The target is a nuclear transport factor 2 family protein from Bacillaceae. Its binding site combines helices and strands with neighbouring loops, and holds many aromatic side chains.

Target sequence: MDTIQEVLDQYYKSWNEGFKSKNGDDIRKYLSKSFIGFWGNSNLNHPEQYDYHYDINAVLQQYDENTEMTLEPLSITERNNGDEHIILGTKVSIINGSPAYAKCMFIWRREENNWKLLREFIEIEK

The binder is a nanobody, with this starting sequence: QVQLQESGGGLVQPGGSLTLSCAASGYTKGIISMGWFRQAPGKENEGVAAIEVSDGTTTYADSVKGRFTISRDNAKDTVYLRMNSLKPEDTAIYYCASEARFPGIPSILTYWGQGTQVTVSS

Modelled complex:
């Protein structure tokens, strides 16, 4: 079973390959079937959500093939007897040659000997 | 992709009225705001009016307050700019713009329409 750091590297590689192929199938493999993501900059009372079924291909189509995305972790905390990792960090994307940043929280959970992304909360910095 | 199409521009006399529309199409689920910018000959692009999709909050440039009204048809992904009491200084190409965000990526993208000419002349 891969470590959480190995899975994170593979996950962001799958995004970076997806910007070229416009195919999100390898990205979706990392999502829990119970995945929920949140936009932190949306409505404070009713933040916008997306789930396992979100249209990753449509998202990839919005960006050119030179788009790059990485995560700079600030902390990784274990809980639930090591079955979950809580990750705080800064997601960095290079879009049309310019950096974009978001403060992020992720929960990765062990599901049948694989790490799956369960939750993400992304706060876009303007 | 998000595409924006303006319509409703034209020639009008000072003091007249005109309504611009901007229809959004494509992957519109990510749109968070829509608005209007204008560019007069030899001048920089100027923000005119904007509306937030989530709560309908509007903003206006000081030069158009009380004369222009932005509104949105929630069912059609369309915004309107109703322009009253038009002045020669309002002559410009008017551009629709939209900000959108998408799951998984830490950025807001801006999309622009092709522009529609408004000319205020006697």
């Amino acid at each position: 079973m891969d470590t959480i750091q190995e899975v994170l590297d593979q996950y962001y590689k799958s995004w970076n390959e997806g910007f070229k192929s416009k195919n999100g199938d390898d990205i979706r493999k990392y999502l829990s079937k119970s995945f929920i993501g949140f936009w932190g900059n949306s409505n404070l009372n009713h933040p916008e959500q997306y789930d396992y079924h979100y249209d990753i291909n449509a998202v990839l189509q919005q960006y050119d093939e030179n788009t790059e995305m990485t995560l700079e972790p600030l902390s990784i905390t274990e809980r639930n007897n090591g079955d979950e990792h809580i990750i705080l960090g800064t997601k960095v994307s290079i879009i049309n040659g310019s950096p974009a940043y978001a403060k992020c929280m992720f929960i990765w959970r062990r599901e049948e000997n694989n790490w799956k992304l369960l939750r993400e909360f992304i706060e876009i910095e303007k | 992709q998000v595409q924006l199409q303006e319509s409703g521009g034209g020639l009008v006399q000072p003091g007249g009225s005109l309504t611009l529309s901007c229809a959004a199409s494509g992957y519109t689920k990510g749109i968070i705001s829509m608005g209007w910018f204008r560019q007069a000959p030899g001048k920089e692009n100027e923000g005119v009016a904007a509306i937030e999709v989530s709560d309908g909050t509007t903003t206006y440039a000081d030069s158009v307050k009380g004369r222009f009204t932005i509104s949105r048809d929630n069912a059609k992904d369309t915004v309107y700019l109703r322009m009253n009491s038009l002045k020669p200084e309002d002559t410009a190409i008017y551009y629709c713009a939209s900000e959108a965000r998408f799951p998984g990526i830490p950025s807001i993208l801006t999309y622009w329409g092709q522009g529609t000419q408004v000319t205020v002349s006697s």

Residues are numbered sequentially along each chain, not by an antibody scheme. All structures and binding outcomes here are computed, not measured. Each variant mutates the best design so far and is compared with it.

## Variant 1

Q: Explain how P103Y+L109F+Y111S changes predicted binding.

A: It erodes it sharply, so the starting design stays. In CDR3, P103 lies against target Y50 and Y54, L109 against target Q62 and Y63, and Y111 hydrogen-bonds to target Q62. The variant has no reliable pose; the larger rings may not fit.

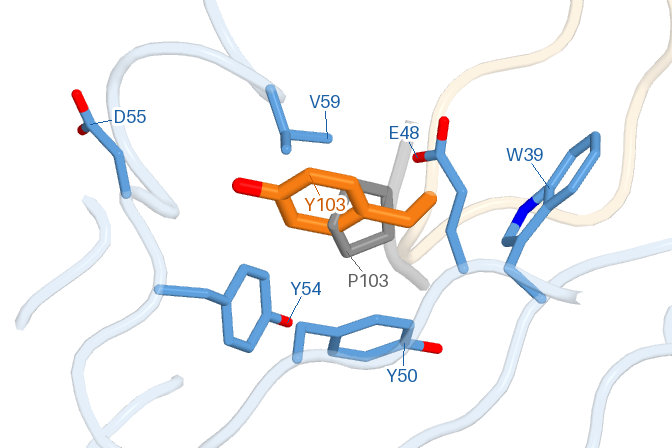
P103Y near target Y50 and Y54, with the old side chain gray, the new one orange and target residues blue. Throughout, dashed lines are the polar contacts of just the one model drawn; some don't hold up in repeat predictions, and the text doesn't count them.

## Variant 2

Q: Determine whether predicted binding rises after Y27R+I105V.

A: No, it stays about flat, and neither mutation is kept. In CDR1, arginine touches target A58 as tyrosine does. Valine at 105 retains target W15, F19 and Y63 and trades V59 for M69, so this hydrophobic patch apparently accepts a smaller branched residue.

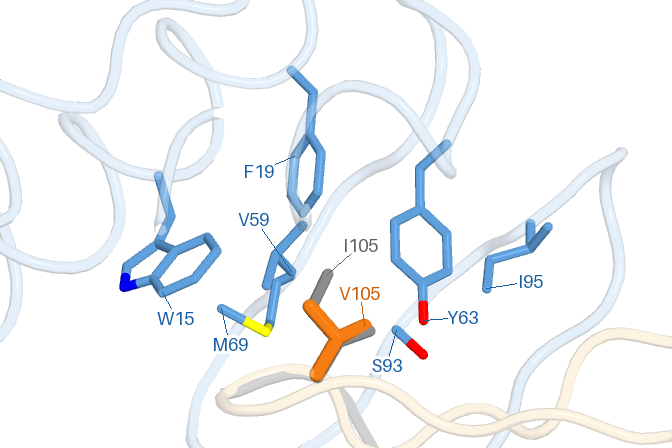
I105V near target W15, F19, Y63 and M69.

## Variant 3

Q: How does R101H+G104M change affinity?

A: The model lowers it. Histidine still meets target W39 and I124 but loses arginine's salt bridge to target E48. Methionine preserves the backbone hydrogen bond to target K91 and adds packing on target W15, Y50, Y54 and E120. Extra contact need not mean a better fit.

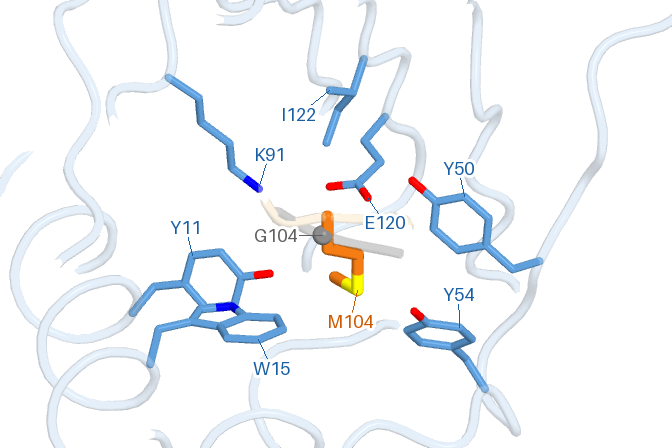
G104M near target W15, Y50, Y54 and K91.

## Variant 4

Q: Does G104N+Y111L strengthen binding?

A: No, predicted binding is far weaker, with no dependable pose. Leucine cannot make Y111's hydrogen bond to target Q62, and asparagine may crowd the spot where glycine's backbone meets target K91.

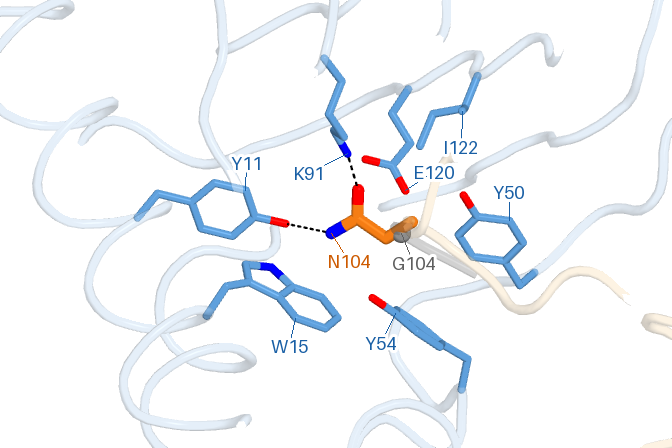
G104N near target W15 and K91.

## Variant 5

Q: What does Y27V+R101E do to predicted binding?

A: It erodes it severely, leaving the pose uncertain. Valine shortens the side chain resting on target A58. Glutamate replaces the positive partner of target E48 with a like charge, which plausibly repels it.

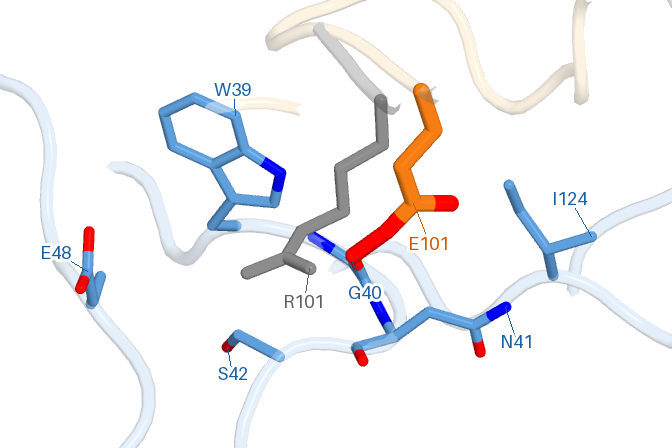
R101E near target W39 and E48.

## Variant 6

Q: Determine whether binding rises after I108W+L109Y.

A: No, it is predicted to fall steeply, and no convincing complex forms. I108 normally touches target I124, and L109 target Q62 and Y63. Aromatic rings may be too bulky for this stretch of CDR3.

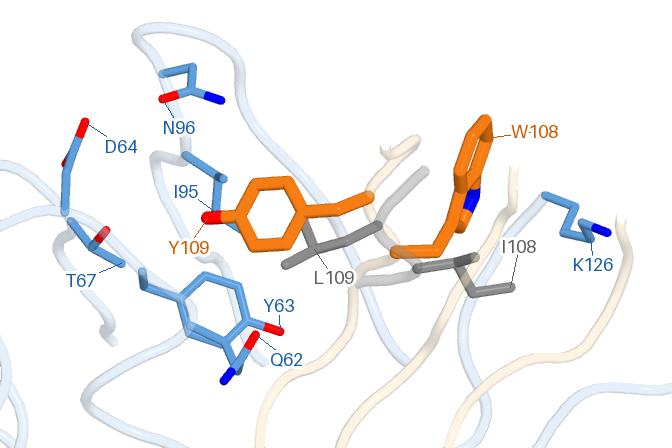
I108W+L109Y near target Q62, Y63 and K126.

## Variant 7

Q: How does R101V+S107G change affinity?

A: The model raises it, making this the best design so far. Valine keeps the packing on target W39 and I124 without the E48 salt bridge. Glycine gives up serine's hydrogen bond to target Y63. Meanwhile binder P106 gains a backbone hydrogen bond to target S93, I105 reaches target M69, and I32 meets target W39. The smaller residues may let the loop settle closer.

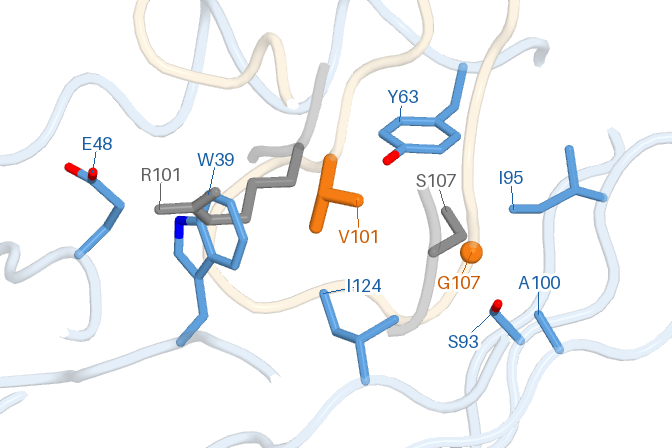
R101V+S107G near target W39, E48, Y63 and S93.

## Variant 8

Q: Does G30F+I32V strengthen binding?

A: No, predicted binding is about the same, and the pair is set aside. In CDR1, phenylalanine only grazes target W39, as glycine does, while valine preserves isoleucine's packing on that ring.

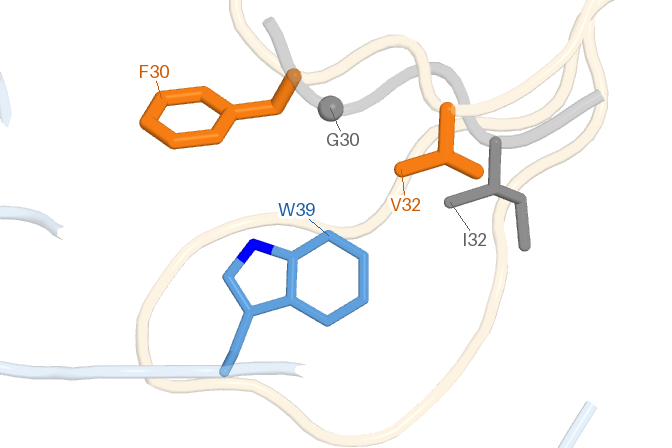
G30F+I32V near target W39.

## Variant 9

Q: Explain how F102Y+I105T changes predicted binding.

A: It leaves it roughly as is, so neither is adopted. Tyrosine covers the same target V59, Q62 and Y63 as phenylalanine. Threonine loses target F19, V59 and M69 but hydrogen-bonds to target Y63. That bond and a new salt bridge from binder E52 to target K126 may offset the lost packing.

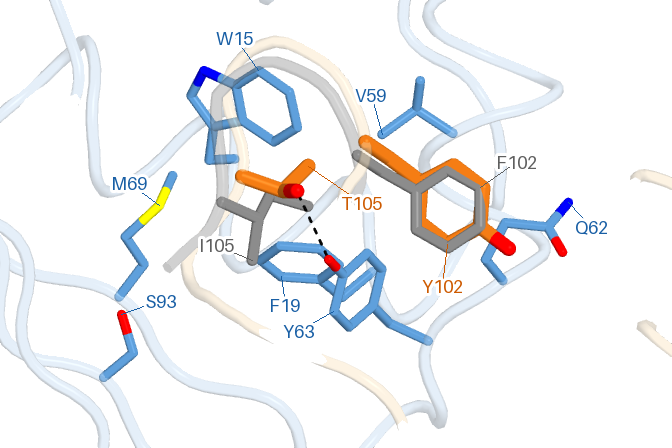
F102Y+I105T near target F19, V59, Q62 and Y63.

## Variant 10

Q: Determine whether predicted binding rises after V101M+P106T+G107S.

A: No, it falls a long way. Methionine adds contact with target G40, and serine restores the bond to target Y63. Threonine hydrogen-bonds to target S93 but loses proline's packing on target S93, A100 and Y101. Proline's ring may both brace the loop and fit these strands.

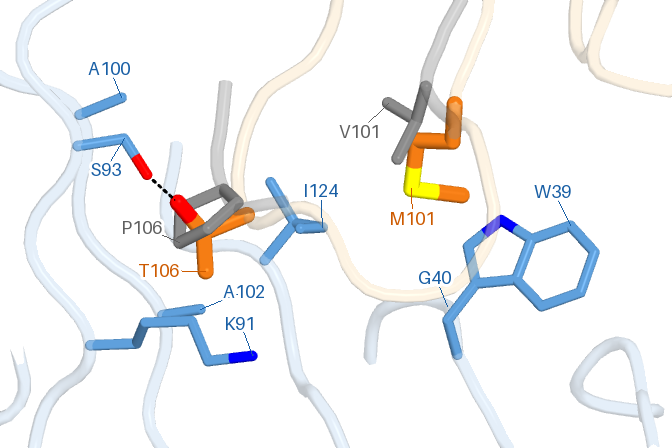
V101M+P106T near target W39, S93 and A100.

## Variant 11

Q: How does G104T+G107Q change affinity?

A: It is expected to lower it. Threonine adds hydrogen bonds to target Y50, K91 and E120, and glutamine packs on target I95 and A100. However, binder F102 loses target Y63, I105 loses target W15, and P106 loses its bond to target S93, suggesting a displaced loop.

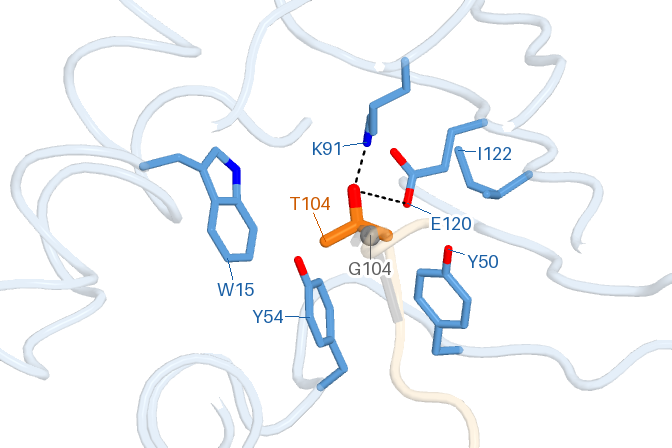
G104T near target Y50, K91 and E120.

## Variant 12

Q: Does G104L+Y111F strengthen binding?

A: No, modelled binding gets much weaker. Leucine presses on target W15, Y50, Y54 and I122, while phenylalanine lacks the hydroxyl for bonding to target Q62. Binder Y27, I32 and F102 all lose contacts, as though bulk at 104 shifts the nanobody.

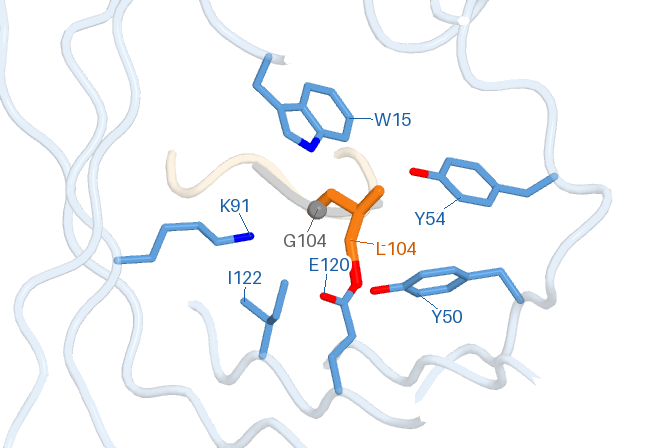
G104L near target W15, Y50, Y54 and I122.

## Variant 13

Q: What does I105V+G107S do to predicted binding?

A: It changes little, and variant 7 stays best. Valine loses target V59 but holds the rest of its patch. Serine regains the bond to target Y63 while binder P106 loses its bond to target S93, perhaps an even trade.

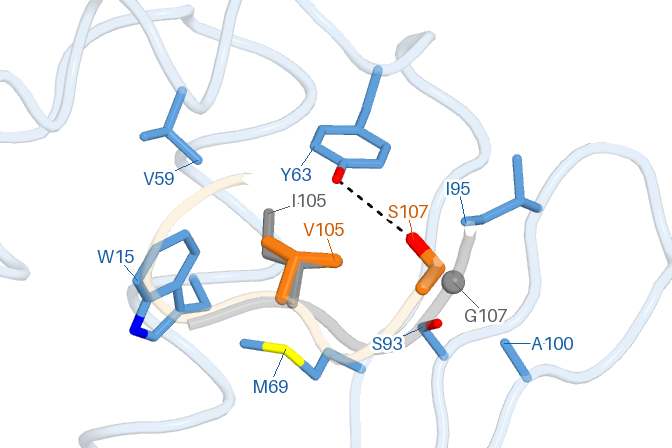
I105V+G107S near target V59, Y63 and S93.

## Variant 14

Q: Determine whether binding rises after P103L+I105L+L109M.

A: No, the prediction drops sharply and gives no trustworthy pose. The original residues fit against target Y50 and Y54 (P103), W15 and F19 (I105), and Y63 (L109). All stay hydrophobic, so shape or loop geometry is the likelier problem.

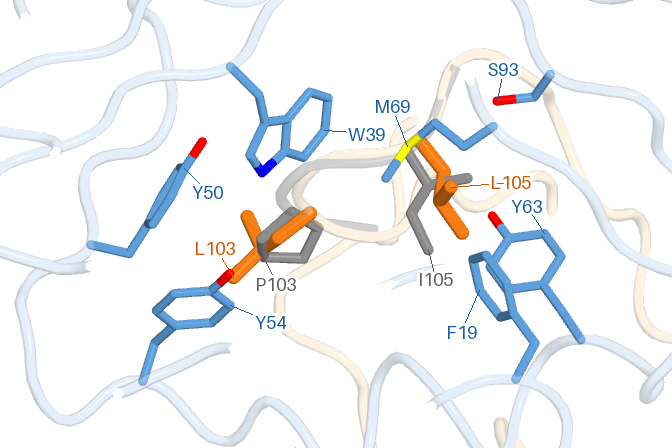
P103L+I105L near target F19, Y50 and Y54.

## Variant 15

Q: How does I105M+P106K change affinity?

A: Predicted affinity is far lower, and the binder's placement is unresolved. Methionine puts an unbranched chain in the hydrophobic patch. Lysine removes proline's rigidity and brings positive charge toward target K91. Either could disrupt the loop tip.

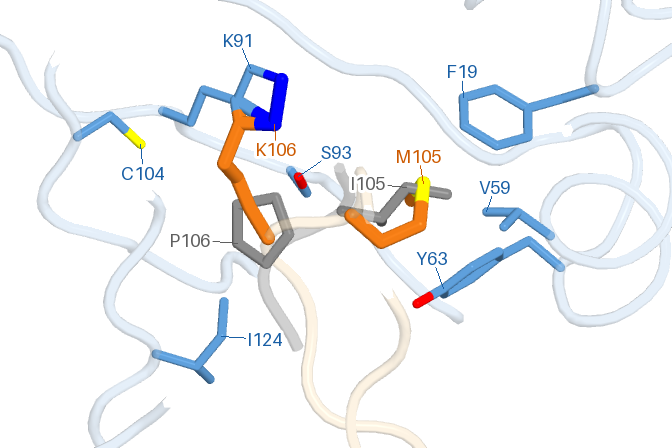
I105M+P106K near target F19, Y63 and K91.

## Variant 16

Q: Does V101M+G107S strengthen binding?

A: No, computed binding weakens. Methionine reaches target G40 and serine bonds to target Y63, but binder P106 loses target A100, Y101 and its S93 bond. Since variant 13 tolerates G107S, methionine is the likelier cause. Variant 10 differs only by P106T and fares worse still, which supports proline there.

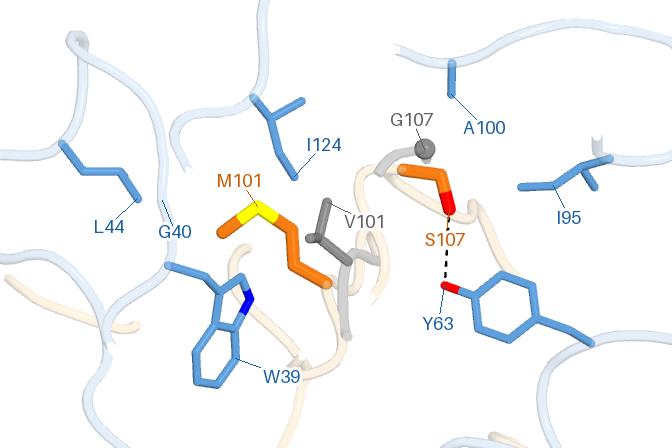
V101M+G107S near target W39, G40 and Y63.

## Variant 17

Q: Explain how P103V+Y111H changes predicted binding.

A: It boosts it, and this becomes the best design so far. Valine keeps target Y50 and Y54 but loses V59, and histidine makes no lasting contact in place of the bond to target Q62. Binder E52 gains a salt bridge to target K126, but with other packing lost, the contacts do not clearly explain the gain.

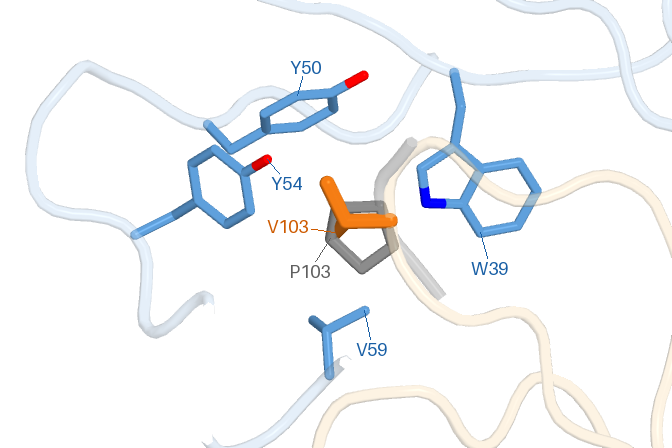
P103V near target Y50, Y54 and V59.

## Variant 18

Q: Determine whether predicted binding rises after G30F+F102T+V103P.

A: Yes, it rises, and all three are kept. Where glycine has no steady contact, F30 packs on target A58, V59 and Q62. T102 retains target Q62 and Y63, adds V59 and hydrogen-bonds to Y63. Restored P103 regains target V59, and binder G104 adds a backbone bond to target Y50. Shrinking residue 102 may make room for F30, which finds little to touch in variant 8.

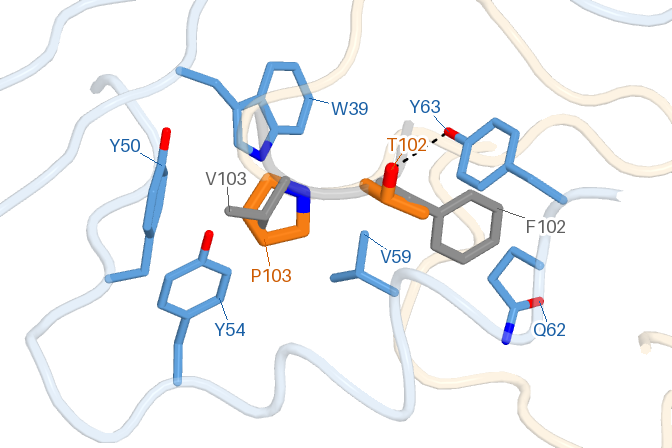
F102T+V103P near target Y50, V59, Q62 and Y63.

## What the target wants

Variant 18 is the best design overall. It carries G30F+R101V+F102T+S107G+Y111H, has a confidently modelled interface, and is predicted to bind far better than the start.

Final sequence: QVQLQESGGGLVQPGGSLTLSCAASGYTKFIISMGWFRQAPGKENEGVAAIEVSDGTTTYADSVKGRFTISRDNAKDTVYLRMNSLKPEDTAIYYCASEAVTPGIPGILTHWGQGTQVTVSS

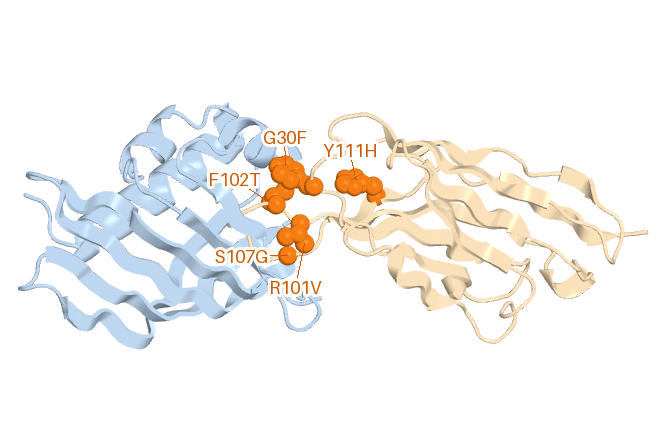
The final complex, with the target pale blue, the binder pale orange and side chains that differ from the start as orange spheres.

The predictions favor a compact, largely hydrophobic CDR3. Valine at 101 suits target W39 and I124, and threonine at 102 suits target Y63. Proline or valine at 103 fits target Y50 and Y54, while glycine at 104 offers its backbone to target Y50 and K91. Position 105 favors a branched residue such as isoleucine or valine against target W15, F19 and M69. Proline at 106 lies on the strands around target S93, followed by a small residue at 107. Around this core, binder F30 covers the target helix at A58 to Q62, and binder E52 and E99 pair with target K126.

Because mutations come in groups, individual effects remain mostly inferred. Still, the predictions argue against any tested side chain at 104, replacing P106, glutamate or methionine at 101, and bulky residues at 103, 108 or 109. The salt bridge to target E48 and the hydrogen bond from binder 111 to target Q62 both appear dispensable.